# Mutations in a nanobody designed against SpaK

The target was the subtilin biosynthesis sensor protein SpaK from unclassified Lachnospiraceae, possibly a single domain of it.

Target sequence: MFKSIDETDKFSYEDCVLTGIEKAEDGLIMDVEALIVRDNNSQNTNFTESYAGPTAIKFVDGKITDIVKAGFKYYDADGRLIKEVPDEPVVKPQWESLIKTFDGNYLPALDKGDGRYTVEIEMSEDDGTQGNSYLLTIEASGVVITWDRYLNRVGR

Starting nanobody, numbered sequentially along the chain: QVQLQESGGGSVQPGGSLTLSCAASGYTSGIYRMGWFRQAPGKENEGVAAILRASGATTYADSVKGRFTISRDNAKDTVYLRMNSLKPEDTAIYYCASRFGYRRGSSVEFYWGQGTQVTVSS

The predicted pose of the binder on its target:
């Protein structure tokens, strides 16, 4: 079993798929597939980026403190902002039902802040070109990521 | 700053083929998905095809399934749209777009290219 501690920036989430969210006594666990372990990760002795097998992301003492429906910014070819949609809060009574819809959808980002983390969940659209994204704010004392095996190398 | 450079547009007869390309540069990390949108005169933008950068998984609008193929060359940071069996309805400006995953201090970000004209007429 490989165990990475507090190295969330040493993974790539480009293909990451959420397969479950669970509360545990000592934290919050997100199960994922297709997580990429970067070549600078402490647990990567393959000397190249590699897909992990089924992976658990544990937010130690983690709890969700906010959910927003992500806004977006569009930039043209000259780098000018041409459209902006603001974030929309998701009221707490809706969180449980919303979270139940996340399984099987993409997790394209996990970003670390000061004592908190932001996880993006992108809900699939039928045409596959653009979907709604939700940003979950998680307060946690740390993140422990575990997997049992590597799959394929990443073809970059 | 992120740059997307499209090429390959032009005029063809119905039933013809074109291949568009889009090269990405000027980014530090985080392109999650690249794809193509199109805008016909007097219409809203329409998603056409998308590809995940790492795995190469693809999606298509129903109107182009079986006729268009999106592909990638990650060594060149380039995506291609091969368009076969073109119809007059495919006439539009085609825009390359790239999407980044969330990063603190920003919203979800999309970057568009300048667009390339595709015209299908006799």
């Amino acid at each position: 079993m490989f165990k990475s501690i507090d190295e969330t920036d040493k993974f790539s989430y480009e293909d990451c798929v959420l397969t479950g969210i669970e509360k545990a006594e000592d934290g919050l666990i997100m199960d994922v597939e297709a997580l990429i372990v970067r070549d600078n990760n402490s647990q990567n002795t393959n000397f190249t980026e590699s897909y992990a097998g089924p992976t658990a992301i544990k937010f130690v003492d983690g709890k969700i403190t906010d959910i927003v429906k992500a806004g977006f910014k569009y930039y043209d070819a000259d780098g000018r902002l041409i459209k902006e949609v603001p974030d929309e809060p998701v009221v707490k009574p809706q969180w449980e039902s919303l979270i139940k819809t996340f399984d099987g959808n993409y997790l394209p980002a996990l970003d670390k802040g000061d004592g908190r983390y932001t996880v993006e969940i992108e809900m699939s659209e039928d045409d596959g070109t653009q979907g709604n994204s939700y940003l979950l704010t998680i307060e946690a004392s740390g993140v422990v990521i575990t997997w049992d095996r590597y799959l394929n190398r990443v073809g970059r | 700053q992120v740059q997307l450079q499209e090429s390959g547009g032009g005029s063809v007869q119905p039933g013809g083929s074109l291949t568009l390309s889009c090269a990405a540069s000027g980014y530090t990390s985080g392109i999650y998905r690249m794809g193509w949108f199109r805008q016909a005169p007097g219409k809203e933008n329409e998603g056409v095809a998308a590809i995940l950068r790492a795995s190469g998984a693809t999606t298509y609008a129903d109107s182009v399934k079986g006729r268009f193929t999106i592909s990638r060359d990650n060594a060149k940071d380039t995506v291609y749209l091969r368009m076969n069996s073109l119809k007059p309805e495919d006439t539009a400006i085609y825009y390359c777009a790239s999407r980044f995953g969330y990063r603190r201090g920003s919203s979800v970000e999309f970057y568009w290219g300048q667009g390339t004209q595709v015209t299908v007429s006799s």

Every structure and binding outcome described here was predicted by computation rather than measured.

## Step 1: R to E at position 53 and Y to E at position 102

In the binder's CDR2, R53 lay near the like-charged target R156. In CDR3, Y102 rested against target D111, T118, E120 and L135, with a backbone hydrogen bond to E120. Making both glutamate greatly decreased predicted affinity. No reliable complex emerged, possibly because acidic D111 and E120 repelled E102, although the mutations were not tested separately.

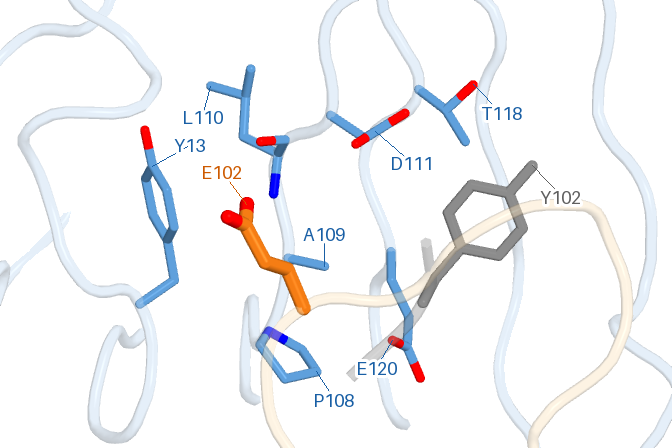
Y to E at position 102, overlaid on the earlier pose near target D111, T118 and E120, with the old side chain gray, the new one orange and target residues blue. The close-ups each come from a single predicted structure, whose polar contacts are dashed; a bond that most other predictions lack is treated as absent in the text.

## Step 2: R to I at position 33

Binder R33, in CDR1, formed a salt bridge with target E122. Isoleucine was predicted to be very harmful. The binder's placement became uncertain, suggesting that this charge pair helped anchor it.

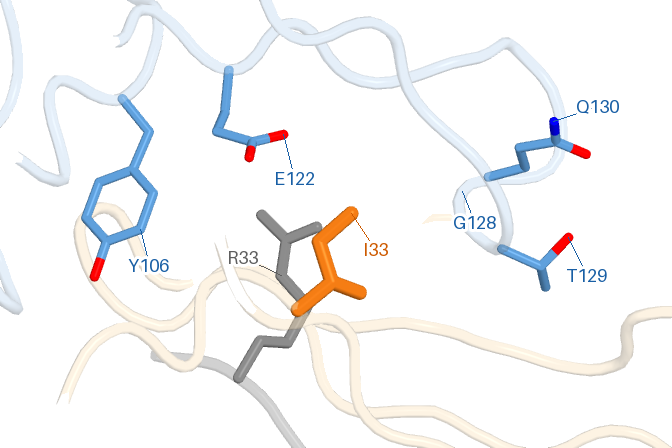
R to I at position 33, with target Y106, E122 and Q130.

## Step 3: V to I at position 108

V108 in CDR3 leaned on target F72 and shared backbone hydrogen bonding with K73. With isoleucine, predicted binding was stronger, and this became the best design so far. I108 preserved those contacts and also reached target E120, so its extra carbon probably filled space beside the aromatic ring.

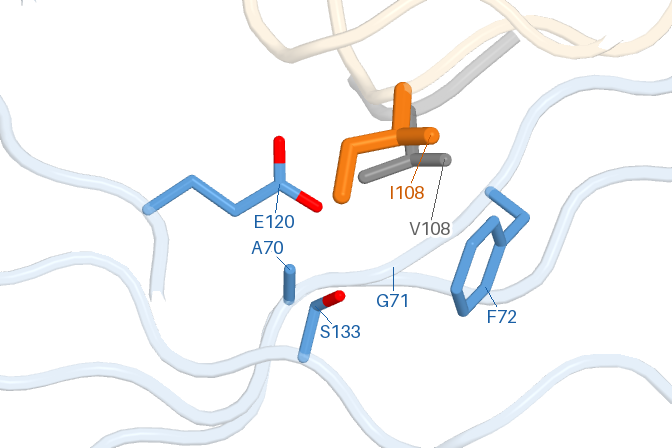
V to I at position 108, with target F72, E120 and S133.

## Step 4: I to E at position 108

The new I108 touched target F72 and E120 and paired with the K73 backbone. Glutamate was far inferior by the score. No dependable pose remained, plausibly because a negative charge suited neither the nonpolar ring nor the neighboring acid.

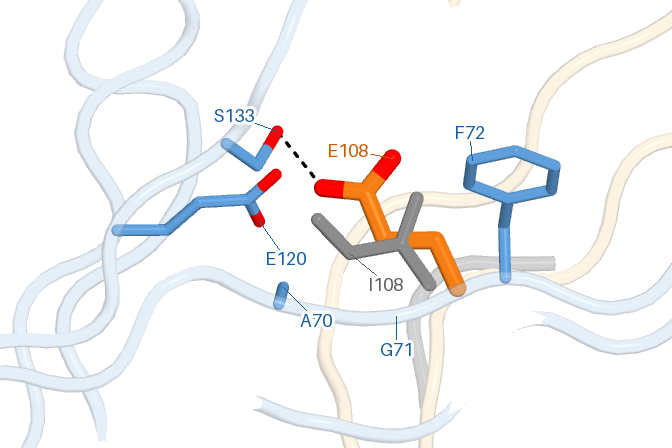
I to E at position 108, with target F72 and E120.

## Step 5: A to T at position 54 and F to I at position 110

A54 in CDR2 contacted target E14 and D15, while F110 in CDR3 lay against F72 and Y74 and bonded to the K73 and Y75 backbone. Together the mutations increased predicted affinity, and both were carried forward. T54 added hydrogen bonds to E14 and R156, and I110 retained the phenylalanine's contacts. Elsewhere, binder R104 gained a salt bridge to target D111, and binder Y32 left target Y106. The threonine hydroxyl may have helped, but neither mutation was isolated.

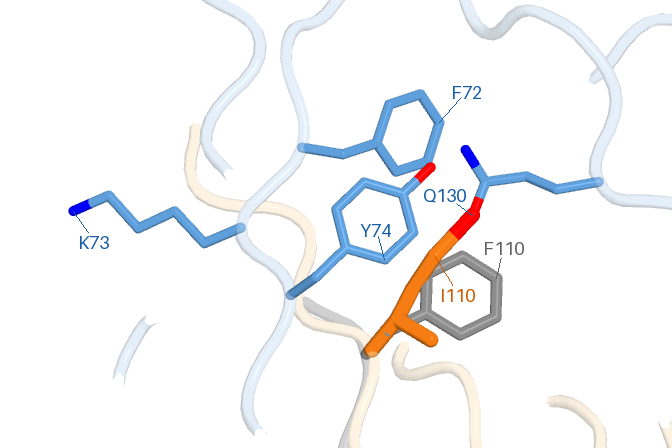
F to I at position 110, with target F72, K73 and Y74.

## Step 6: E to L at position 109

E109 in CDR3 rested on target Y75. Leucine weakened predicted binding and was set aside. It touched target K73 instead, and binder F37 and R99 gained packing contacts, so the contacts offered no clear explanation.

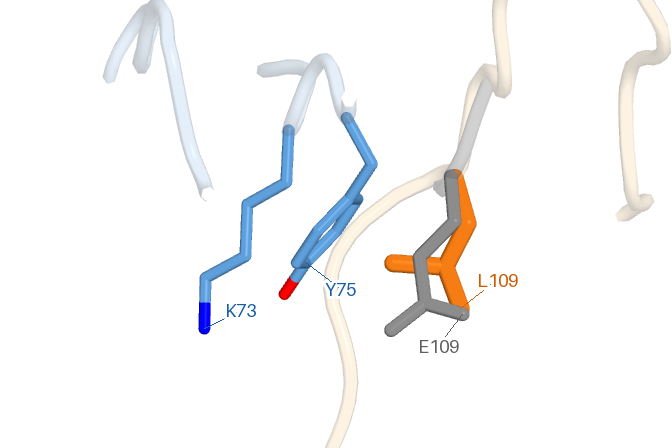
E to L at position 109, with target K73 and Y75.

## Step 7: Y to I at position 32

Y32 in CDR1 sat against target E14, P108 and E122, hydrogen bonding to the last. Isoleucine was predicted to be harmless but no improvement, so tyrosine stayed. I32 touched only E14 and P108, suggesting that the bond to E122 was dispensable.

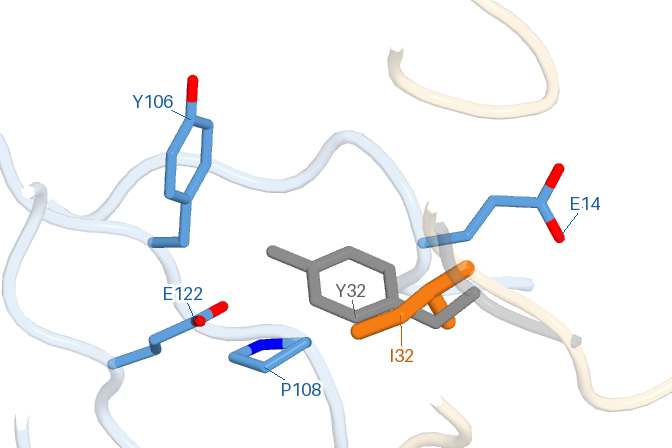
Y to I at position 32, with target E14, P108 and E122.

## Step 8: T to I at position 59 and Y to A at position 111

T59 in CDR2 grazed target G128, and Y111 in CDR3 lay on Y75. The double mutant was inferior by the score. I59 reached target T129, but A111 hardly met Y75. Despite some gains elsewhere, binder T54 and R104 lost their respective links to R156 and D111. Removing the aromatic ring was a plausible, unproven cause.

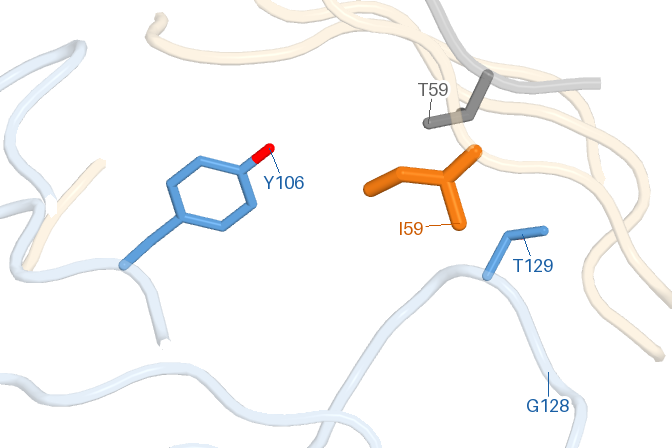
T to I at position 59, with target G128 and T129.

## Step 9: Y to R at position 102 and R to K at position 104

Binder Y102 covered target A109, D111, T118, E120 and L135, while R104 formed a salt bridge with D111 and bonded to the K112 backbone. Predicted affinity was essentially unchanged, and neither mutation was kept. R102 made salt bridges with D111 and E120, K104 still touched D111 and bonded to K112, and binder R99 lost its bond to target S133. Charge pairing may have compensated for the tyrosine's lost packing.

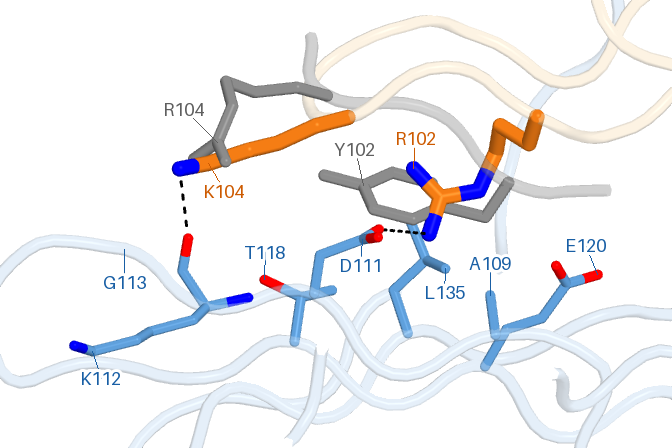
Y to R at position 102 and R to K at position 104, with target D111, K112 and E120.

## Step 10: L to Y at position 52 and E to Y at position 109

L52 in CDR2 contacted target Y106, and binder E109 contacted Y75. Predicted binding was much weaker with the tyrosines. Both kept those partners, with Y52 also hydrogen bonding to E122 and Y109 reaching K73. Binder T54 and R104 again lost their links to R156 and D111. The larger rings may have shifted the fit, though the contacts did not account for so large a drop.

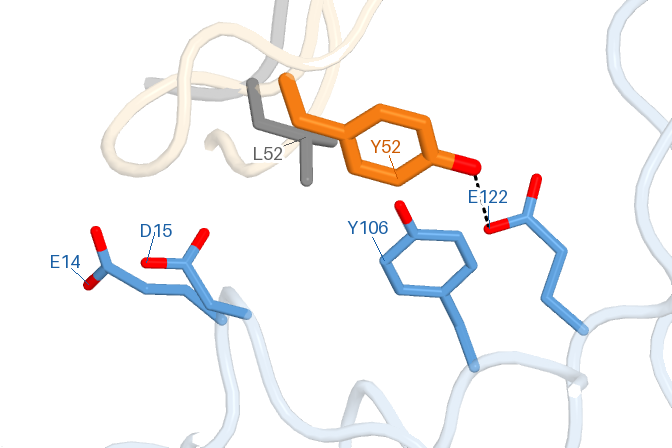
L to Y at position 52, with target Y106 and E122.

## Step 11: T to E at position 54

Binder T54 hydrogen bonded to target E14 and R156 and touched D15. Glutamate decreased predicted affinity. It formed a salt bridge with R156 but brought its charge close to E14, and binder S55 lost its backbone bond to D15. This mixed-charge patch apparently preferred a small neutral residue.

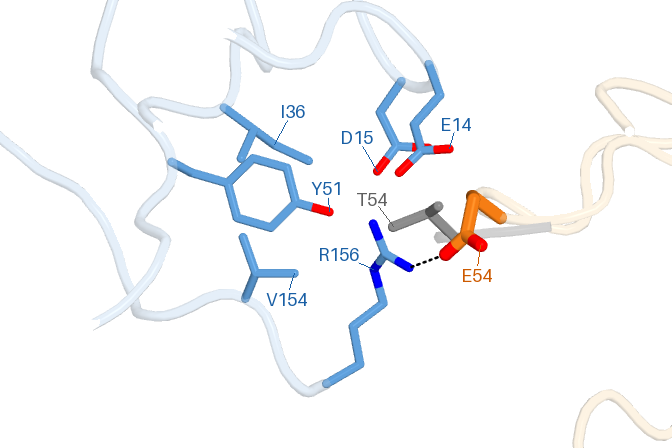
T to E at position 54, with target E14, D15 and R156.

## Step 12: Y to I at position 32 and I to V at position 110

Binder Y32 touched target E14, P108 and E122, while I110 contacted F72 and Y74 and paired with the K73 and Y75 backbone. The variant was level with the best design so far by the score and was not adopted. I32 again lost E122, and binder T54 slipped off D15, but V110 retained the isoleucine's contacts. Position 110 seemed tolerant of different hydrophobic sizes.

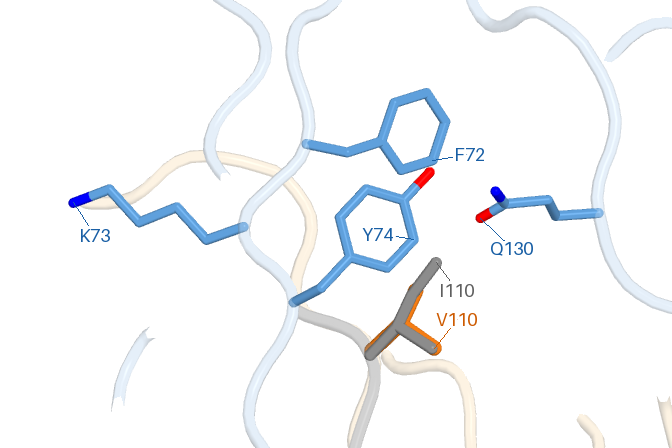
I to V at position 110, with target F72, K73 and Y74.

## Step 13: R to G at position 104

R104 in CDR3 paired with the charge of target D111 and the backbone of K112. Glycine left predicted binding about the same, and arginine was retained. G104 only brushed D111, binder T54 lost its bond to R156, and I108 gained contact with target A70. The lost polar links therefore seemed inessential.

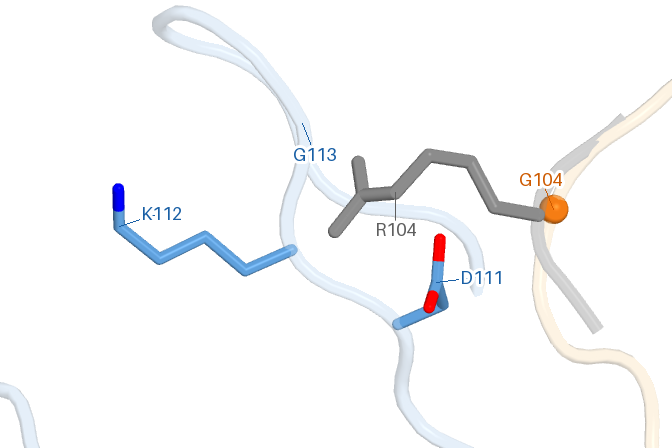
R to G at position 104, with target D111, K112 and G113.

## Step 14: R to N at position 99

R99 in CDR3 formed salt bridges with target E120 and E122 and a hydrogen bond with S133. Asparagine was predicted to be severely harmful. N99 made no lasting target contact, and binder R104 lost its salt bridge to D111. A short, neutral side chain probably could neither reach nor balance the glutamates.

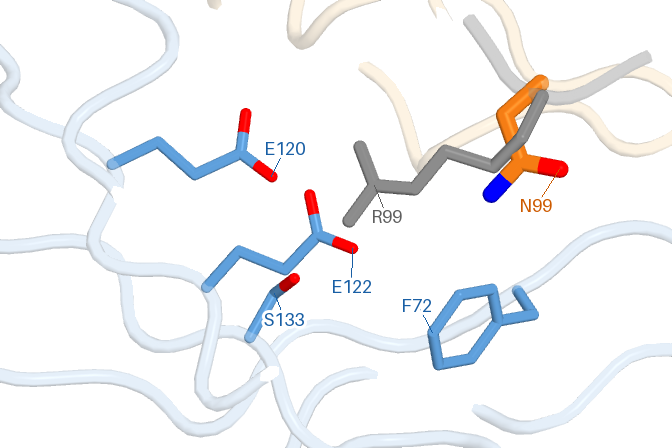
R to N at position 99, with target E120, E122 and S133.

## Step 15: A to Y at position 97 and E to L at position 109

In CDR3, A97 had no persistent target contact, and E109 lay on target Y75. The pair was superior by the score and became the best design so far. Y97 also stayed clear of the target, L109 touched K73, and binder framework residue W112 gained packing against target Y74 and I82. Since leucine alone had been unfavorable in step 6, Y97 probably acted indirectly, perhaps by supporting the loop, though it was never tested alone.

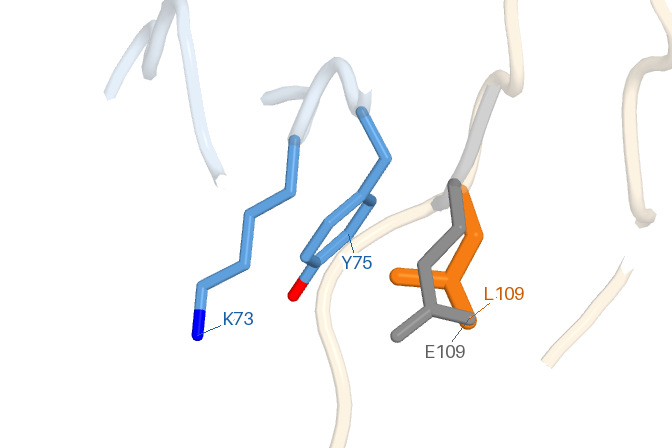
E to L at position 109, with target K73 and Y75.

## Step 16: A to P at position 57 and Y to I at position 102

A57 in CDR2 skimmed target Y106, while binder Y102 spanned D111, T118, E120 and L135. Predicted affinity decreased sharply, and both mutations were discarded. P57 remained marginal, whereas I102 kept E120 and L135 but lost D111 and T118. Binder R104 also lost its salt bridge to D111 and its bond to K112. Either reduced coverage at 102 or proline's backbone constraint could have been responsible.

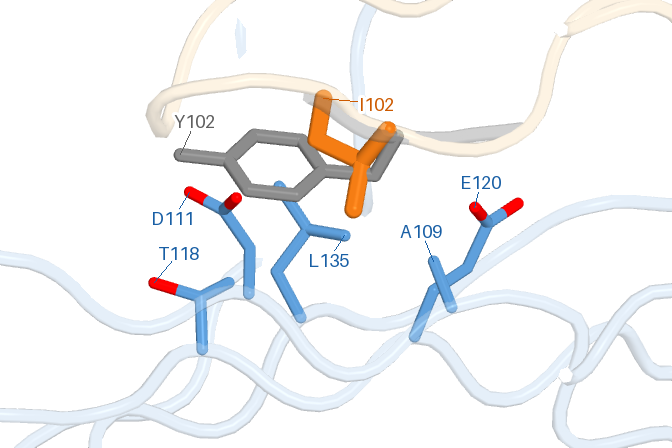
Y to I at position 102, with target D111, T118, E120 and L135.

## The final design

The best design overall came from step 15 and carried T54, Y97, I108, L109 and I110. It was far superior to the starting nanobody by the score, with a confidently predicted interface.

Final sequence: QVQLQESGGGSVQPGGSLTLSCAASGYTSGIYRMGWFRQAPGKENEGVAAILRTSGATTYADSVKGRFTISRDNAKDTVYLRMNSLKPEDTAIYYCYSRFGYRRGSSILIYWGQGTQVTVSS

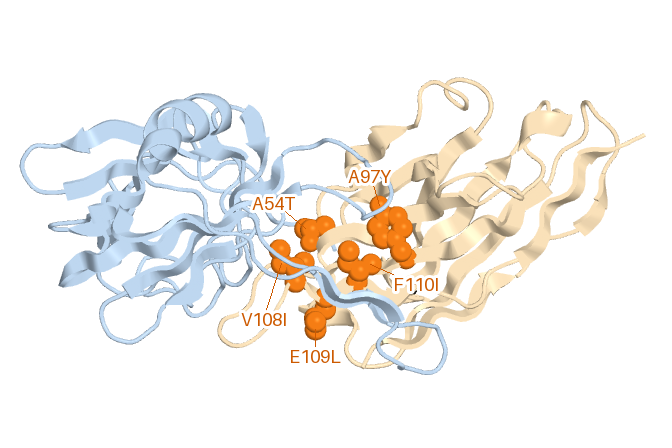
The final complex, with the target pale blue, the binder pale orange and side chains differing from the start as orange spheres.

## What the target wants from a binder

The predictions favored arginine at binder positions 33 and 99, facing the acidic patch of target E120 and E122. They also favored backbone pairing from binder 108, 110 and 112 along target K73 to A77, with hydrophobic side chains against F72 and Y74. Isoleucine suited 108, and isoleucine or valine suited 110.

Position 102 appeared to need a large residue reaching both D111 and E120, either tyrosine or, alongside K104, arginine. Position 54 did best with small, polar threonine, introduced together with I110. Positions 32 and 104 were forgiving, while leucine at 109 was favorable only with Y97.

The predictions argued against removing either anchoring arginine and against glutamate at 54 or 108. More tentatively, because these came in pairs, they disfavored glutamate or isoleucine at 102, alanine at 111, and tyrosines at 52 and 109. Additional contacts alone did not ensure stronger predicted binding.